The target is a UPF0033 domain-containing protein from Sulfuracidifex.

Target sequence: MEEMDLTSLECPGPFMKVATKLMTEKNLELRVMFKDARCRSMILDAAKLIKCEILEDKNENGIFVIAIKKNGSVEDGSQKDIKLGGC

Starting nanobody, numbered sequentially along the chain: EVQLVESGGGLVEAGGSLRLSCVASGLTYKYPSMAWFRQVPGQEREFVSHISWSGGSTYYADSVKGRFTISRDNAKNAMYLQMNELKPDDTAVYYCAAGFPFVGGIRDPEWYQFWGQGTQVTVSS

Modelled complex:
Amino acid sequence: MEEMDLTSLECPGPFMKVATKLMTEKNLELRVMFKDARCRSMILDAAKLIKCEILEDKNENGIFVIAIKKNGSVEDGSQKDIKLGGC
Amino acid sequence: EVQLVESGGGLVEAGGSLRLSCVASGLTYKYPSMAWFRQVPGQEREFVSHISWSGGSTYYADSVKGRFTISRDNAKNAMYLQMNELKPDDTAVYYCAAGFPFVGGIRDPEWYQFWGQGTQVTVSS
């Protein structure tokens, strides 16, 4: 499992790092830490769009921890656009 | 390695047309959101147009609305910009950009993960 400490980044930084991984890696197990609740919403929405499995979703002393698993590429062209939150 | 490659730029007289193409490679996610930006030396990059990953939503800067048409061919991982009724003010380097499929933040360059090297469009009066 790859781990990323993104607690020094402000929104949308944590989301942008996760999104880049989702776009470039065919298979991914990723655990990320960050502080901004808006990024939690964006990361969970992105994981849902890519049909990732959510392995962890918790808050430890003001630090959000999300772990996700991506199993291959999304190839279904029937998916609809998703409005993501902004910062 | 992710690459975006633009083509189709050139010199054209005012009132003419050009069609830009951008081909993406190296993505494991098949359907990025895509956009065109343009830049004149000494100025910030300016939003031109955005197309959603499905092709169902298109957006344009006011300065190009009605003259430019964005489209995409997902089988080829390609995006196009048809530019009609070109004006000298359209002269710029045009950049292809790709990002995660979403609607918010589409006009802001910081929301795009990947960028092409640019193609020059020059419109003579």

All structures and binding effects described here are computed predictions, not measurements.

Problem 1. What happens when the binder's CDR3 loop takes the changes proline 101 to phenylalanine and tryptophan 111 to methionine?

Solution. Predicted affinity falls sharply, and the starting design remains the incumbent, the best so far. In it, Pro101 rests on target Leu49, and Trp111 covers target Pro12, Phe15 and Met42. The variant cannot be placed reliably on the target, so its contacts are unknown. Either change could spoil a close nonpolar fit.

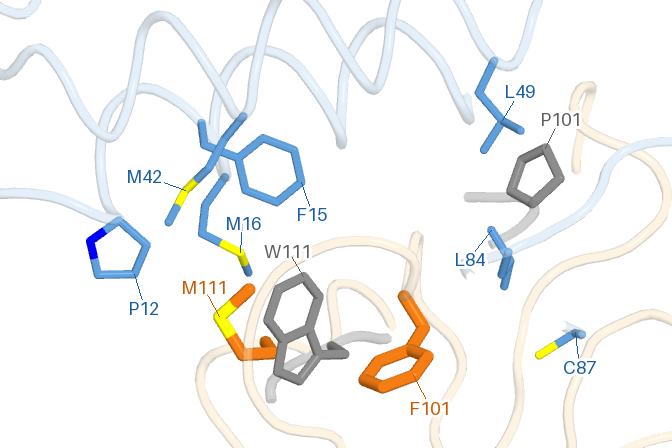
Tryptophan 111 to methionine and proline 101 to phenylalanine, with old side chains gray, new ones orange, and target residues including Pro12, Phe15, Met42 and Leu49 blue. These views use one predicted model apiece and draw its polar contacts as dashes; the text goes by what most predictions agree on, which may be fewer bonds.

Problem 2. How do arginine 107 to glycine and glutamine 113 to asparagine, both in CDR3, affect the binder?

Solution. Predicted binding is improved, and both changes are carried forward. Gln113 simply lies against target Met16, whereas Asn113 also hydrogen-bonds to that residue's backbone and to target Thr20. The shorter amide seems better placed for this helix. Binder position 107 has no lasting contact in either form, though it may contribute indirectly. Nearby, binder Glu110 gains packing on target Pro12, and binder Trp111 on target Cys87.

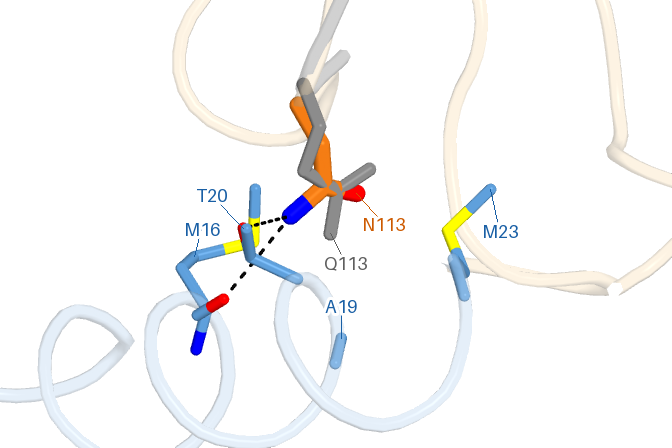
Glutamine 113 to asparagine, beside target Met16, Ala19, Thr20 and Met23.

Problem 3. What follows from changing phenylalanine 102 to glycine and tyrosine 112 to arginine in CDR3?

Solution. The design ranks worse and is set aside. Phe102 packs against target Asp81 and Lys83, while glycine, lacking a side chain, only grazes target Ile82. Binder residue 112 just brushes target Met16 either way. Lost packing or a looser loop could explain the result, but the arginine may share the blame.

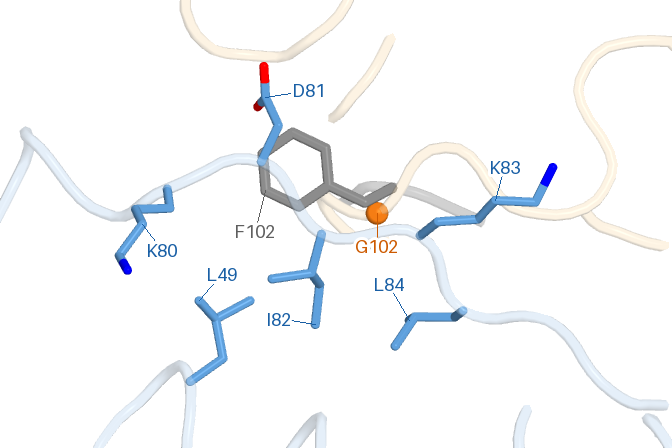
Phenylalanine 102 to glycine, near target Asp81, Ile82 and Lys83.

Problem 4. What is the effect of glycine 105 to asparagine with isoleucine 106 to proline, again in CDR3?

Solution. The pair is predicted to stabilize the complex and joins the incumbent. Neither position holds a steady contact before or after, and binder Tyr31 loses its packing on target Gly77, so contacts do not explain the gain. Replacing glycine and introducing proline both restrict a backbone, which might hold the loop nearer its bound shape.

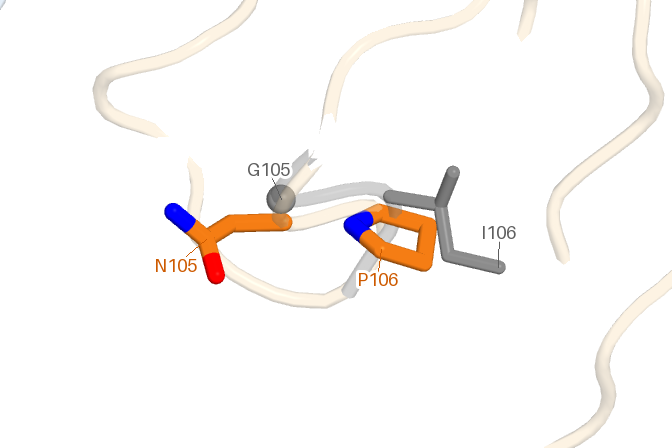
Glycine 105 to asparagine and isoleucine 106 to proline, with no target residue close enough to show.

Problem 5. How does the binder fare with tyrosine 29 to histidine in CDR1 and serine 52 to lysine in CDR2?

Solution. Predicted affinity falls, so the incumbent stays. Tyr29 lies against target Ile50 and Val74, but the smaller histidine keeps only Ile50. Ser52 lightly touches target Asp81, and lysine, despite its complementary charge, finds no stable partner. Binder Ser54 and Phe102 also lose their contacts with Asp81, suggesting a looser hold on this target loop.

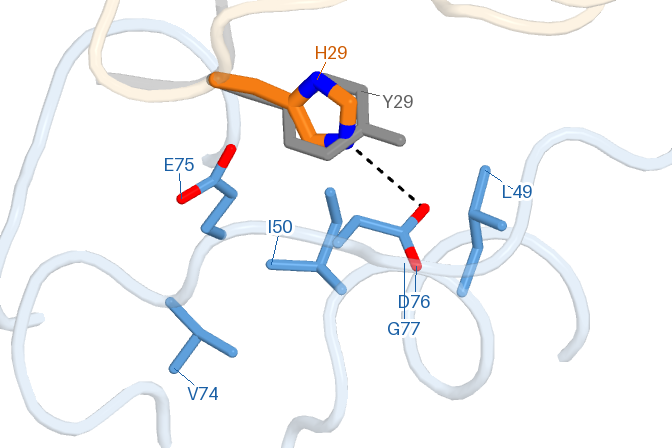
Tyrosine 29 to histidine, with target Leu49, Ile50 and Val74.

Problem 6. In CDR3, what comes of phenylalanine 102 to glutamate plus phenylalanine 114 to tryptophan?

Solution. The changes are predicted to destabilize the complex greatly and are dropped. Glu102 retains packing on target Asp81 and Ile82, but puts a negative charge beside the aspartate's own. Trp114 keeps target Thr20 and Met23 while losing Thr24. Charge repulsion is a plausible cause, although the bulkier ring at 114 may also cost something.

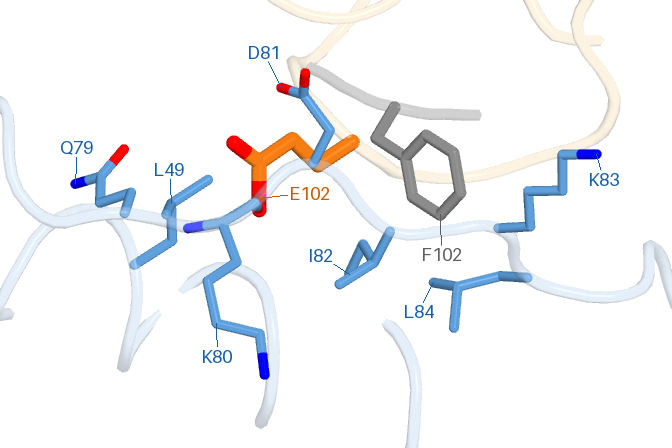
Phenylalanine 102 to glutamate, among target residues including Asp81, Ile82 and Lys83.

Problem 7. Where does a design rank with proline 32 to isoleucine in CDR1 and tryptophan 111 to isoleucine in CDR3?

Solution. It ranks worse than the incumbent. Trp111 spans target Pro12, Phe15, Met42, Gly86 and Cys87, whereas Ile111 merely skims target Met16. Binder residue 32 stays at the edge of target Met23. Isoleucine is hydrophobic too, so the lost contacts suggest that this patch needs the breadth of the indole ring.

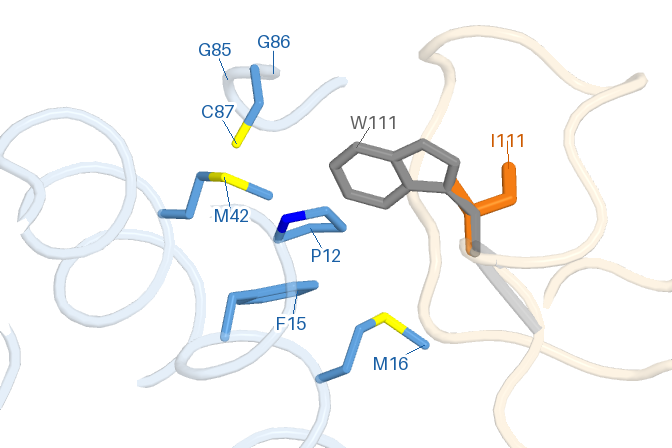
Tryptophan 111 to isoleucine, with target Pro12, Phe15, Met16, Met42 and Cys87.

Problem 8. What do phenylalanine 100 to serine and asparagine 113 to leucine do in CDR3?

Solution. Predicted binding is greatly reduced, and neither is kept. Phe100 sits in a hydrophobic pocket formed by target Phe15, Ala19, Leu22, Met23, Ala46, Leu49 and Ile50. No dependable bound structure emerges for the variant, but serine would probably leave that pocket unfilled, and leucine cannot make the side-chain hydrogen bonds of Asn113.

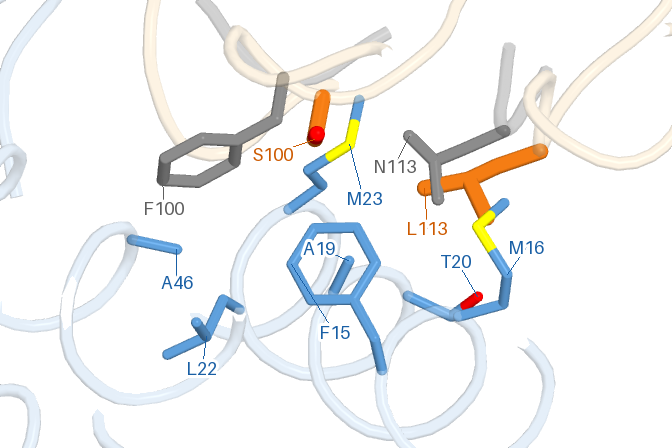
Phenylalanine 100 to serine and asparagine 113 to leucine, with target Phe15, Met16, Thr20 and Met23.

Problem 9. What if the binder changes are instead phenylalanine 100 to methionine and asparagine 113 to phenylalanine?

Solution. This design also ranks far worse than the incumbent, and its placement is uncertain. Methionine is nonpolar but may fill the pocket less well than a flat ring. Phe113 has no side-chain groups for hydrogen bonding to target Met16 or Thr20. The two effects cannot be separated.

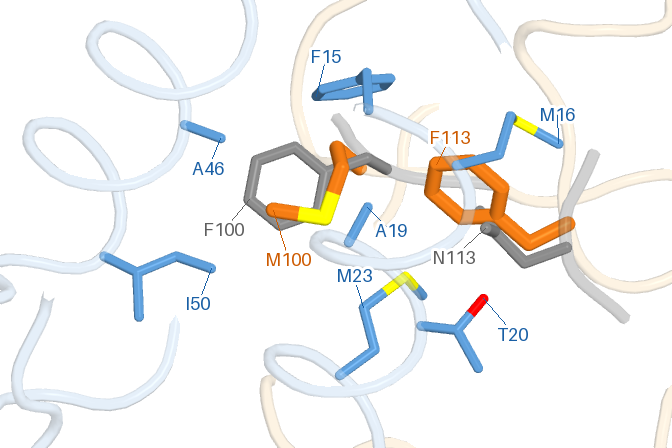
Phenylalanine 100 to methionine and asparagine 113 to phenylalanine, with target Met16, Thr20, Met23 and Ile50.

Problem 10. How does the complex respond to tyrosine 31 to tryptophan in CDR1 and serine 54 to tyrosine in CDR2?

Solution. The pair is predicted to diminish binding and is discarded. Binder residue 31 shifts from target Asp76 to Gly77. Residue 54 trades a hydrogen bond with target Asp81 for packing on target Gln79, which binder Trp53 no longer rests against. The new aromatic contacts may be poor compensation for a small hydroxyl group suited to the aspartate.

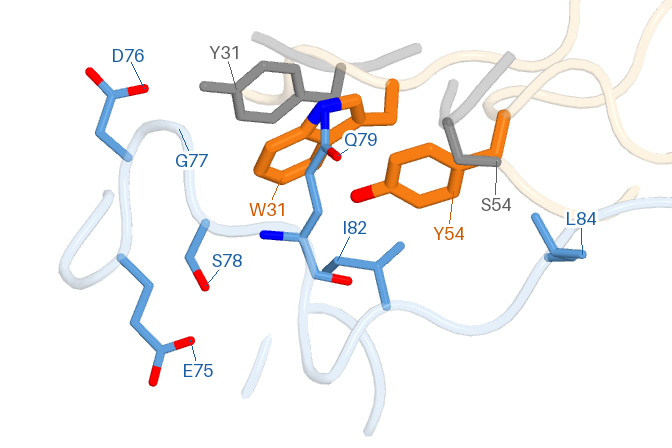
Tyrosine 31 to tryptophan and serine 54 to tyrosine, near target Asp76, Gly77 and Gln79.

Problem 11. What results from tyrosine 29 to tryptophan in CDR1 with glycine 104 to isoleucine in CDR3?

Solution. Predicted affinity falls, leaving the incumbent in place. Trp29 keeps target Ile50 but loses Val74. Gly104 hardly reaches target Gly85, while Ile104 packs against target Leu84, and binder Phe102 exchanges target Asp81 for Phe15. The added bulk seems to rearrange the contacts without improving the fit.

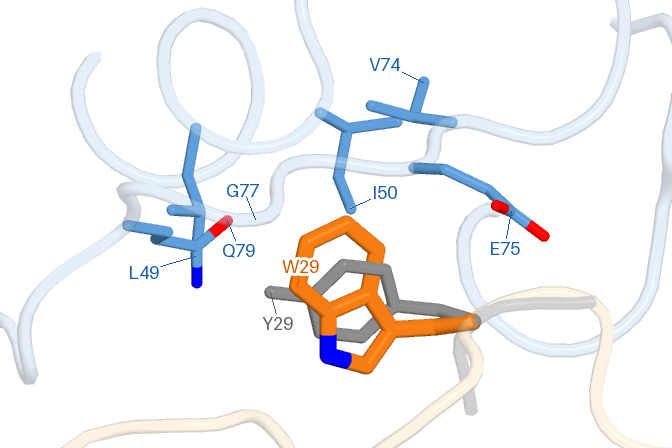
Tyrosine 29 to tryptophan, with target Leu49, Ile50 and Val74.

Problem 12. How do tyrosine 31 to phenylalanine in CDR1 and asparagine 113 to glutamine in CDR3 compare with the incumbent?

Solution. The variant ranks worse and is not retained. Phe31 extends from target Asp76 to Glu75 and Gly77 as well, and binder Lys30 gains a salt bridge with Glu75. Gln113 touches target Met16 and Thr20 but hydrogen-bonds to neither. Together with trial 2, this points toward asparagine's shorter reach, though neither trial isolates it.

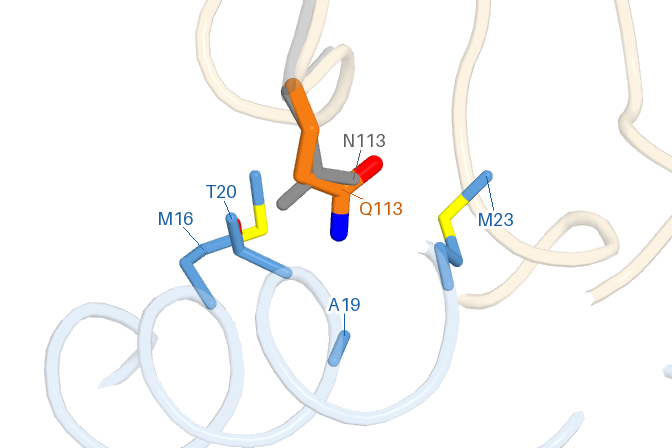
Asparagine 113 to glutamine, beside target Met16, Ala19, Thr20 and Met23.

Problem 13. What happens with glycine 99 to proline and tyrosine 112 to phenylalanine in CDR3?

Solution. They are predicted to destabilize the complex severely, and the incumbent stands. Before and after, residue 99 only brushes target Met23, and residue 112 target Met16. Binder Phe114 loses target Thr20, while binder Thr28, Tyr29 and Asn113 gain packing on Met23. These shifts do not explain so large a drop. Proline might distort the backbone next to binder Phe100, or the tyrosine hydroxyl might support the loop.

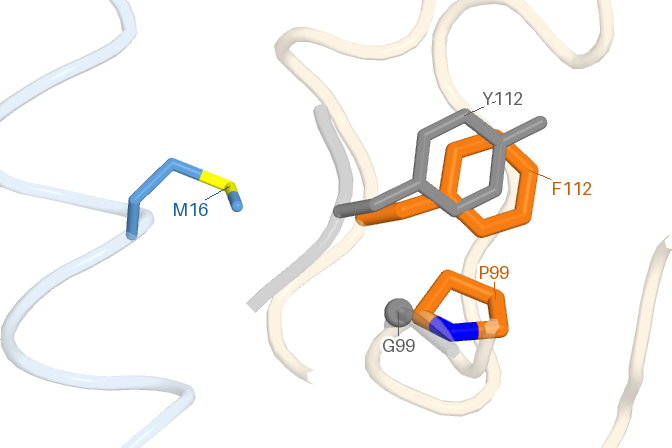
Glycine 99 to proline and tyrosine 112 to phenylalanine, with target Met16.

Problem 14. What is expected from glycine 104 to tyrosine and asparagine 113 to phenylalanine in CDR3?

Solution. Predicted affinity falls steeply, and both changes are rejected. The variant has no trustworthy bound arrangement. As in trials 8 and 9, a hydrophobic side chain replaces the amide that bonds to target Met16 and Thr20. Tyrosine may also crowd the spot where Gly104 grazes target Gly85.

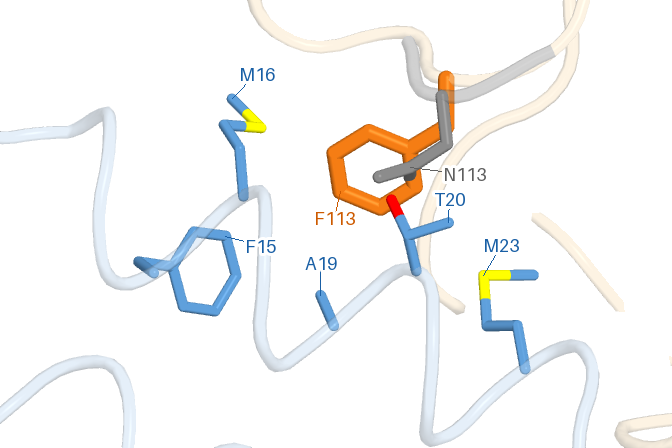
Asparagine 113 to phenylalanine, near target Phe15, Met16 and Thr20.

Problem 15. In CDR1, what is the outcome of tyrosine 31 to glycine with proline 32 to tyrosine?

Solution. The pair is predicted to boost binding and enters the incumbent. Gly31 gives up the packing on target Asp76, and Tyr32, like proline, scarcely meets target Met23. Binder Ser52 gains packing on target Asp81, but binder Thr28 and Phe102 shed some contacts. The contacts offer no clear explanation; a freer backbone may let CDR1 settle more comfortably.

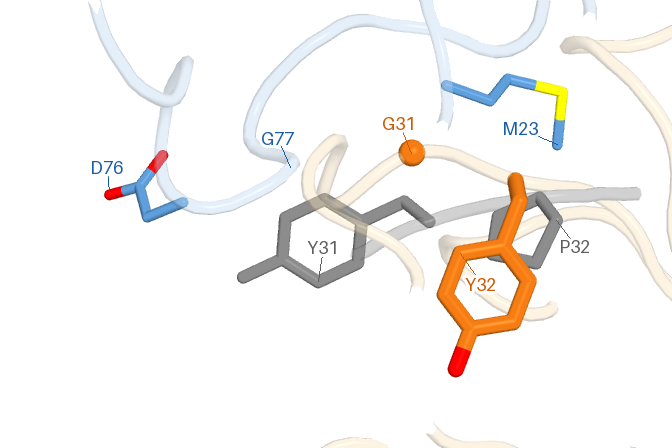
Tyrosine 31 to glycine and proline 32 to tyrosine, with target Met23, Asp76 and Gly77.

Problem 16. How does the design fare with tyrosine 29 to glutamine in CDR1 and phenylalanine 102 to leucine in CDR3?

Solution. Predicted binding is essentially unchanged, so the incumbent is kept. Tyr29 rests on target Ile50 and Glu75. Gln29 keeps Ile50, adds packing and a backbone hydrogen bond with target Met23, and hydrogen-bonds to target Lys70. Residue 102 moves from target Lys83 to Asp45, Ala46, Leu49 and Ile82, while binder Phe100 loses Leu49. Gains and losses may roughly cancel.

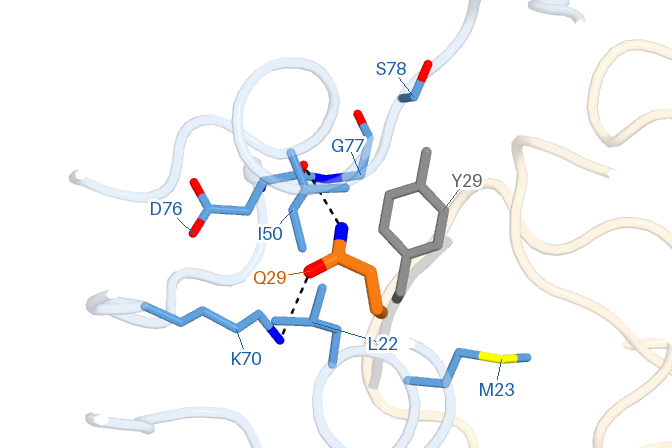
Tyrosine 29 to glutamine, with target Met23, Ile50 and Lys70.

Problem 17. What follows from tyrosine 29 to serine in CDR1 and tyrosine 112 to phenylalanine in CDR3?

Solution. Predicted binding is reduced, and neither change is adopted. Ser29 loses target Ile50 and Glu75, making only glancing contact with target Leu22, Met23 and Lys70. Residue 112 still just skims target Met16. Binder Ser52 loses packing on target Asp81, and binder Ser54 its hydrogen bond there. Serine may be too short for position 29, although every trial that replaces Tyr112 also ranks worse.

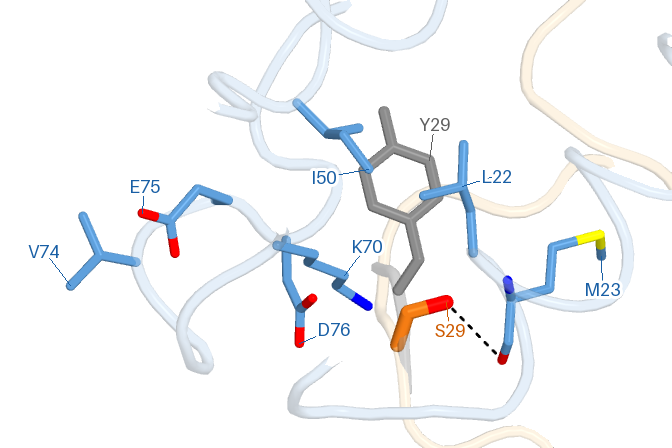
Tyrosine 29 to serine, near target Leu22, Met23, Ile50 and Lys70.

The best design overall comes from trial 15 and ranks far better than the start. It carries tyrosine 31 to glycine, proline 32 to tyrosine, glycine 105 to asparagine, isoleucine 106 to proline, arginine 107 to glycine and glutamine 113 to asparagine.

Final sequence: EVQLVESGGGLVEAGGSLRLSCVASGLTYKGYSMAWFRQVPGQEREFVSHISWSGGSTYYADSVKGRFTISRDNAKNAMYLQMNELKPDDTAVYYCAAGFPFVGNPGDPEWYNFWGQGTQVTVSS

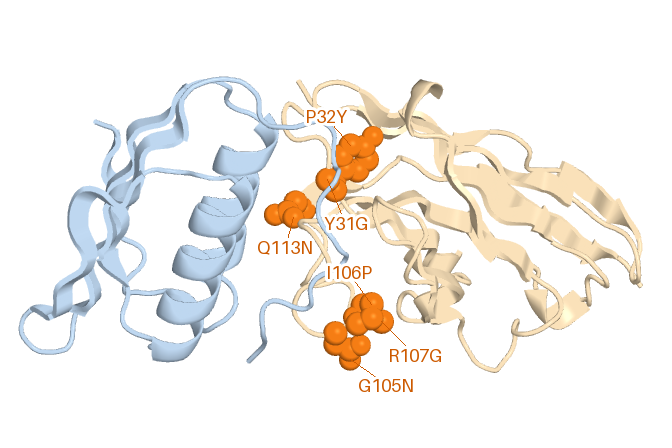
The whole final complex, with the target pale blue, the binder pale orange and side chains that differ from the start as orange spheres.

Because the changes come in pairs, preferences at single positions are inferences. The predictions favor an aromatic core in the binder's CDR3: Phe100 in the hydrophobic pocket between target helices, Trp111 across target Pro12, Phe15 and Met42, and Phe114 against target Thr20, Met23 and Thr24. Beside them, they favor the short amide of Asn113, which hydrogen-bonds to target Thr20 and the Met16 backbone.

Around this core, the favored design keeps binder Thr28 bonded to the target's Met23 backbone and Lys70, and small hydroxyl side chains at binder positions 52, 54 and 57 around target Asp81. Binder position 29 suits tyrosine, with glutamine comparable when paired with Leu102. Residues making little or no contact matter too: the predictions favor binder Gly31 with Tyr32, and Asn105 with Pro106.

The predictions argue against shrinking binder Phe100 or Trp111, lengthening Asn113 or making it hydrophobic, and placing glycine or a negative charge at 102 near target Asp81. They also suggest caution with bulky side chains at binder positions 52, 54, 101 and 104, proline at 99, and replacements for Tyr112.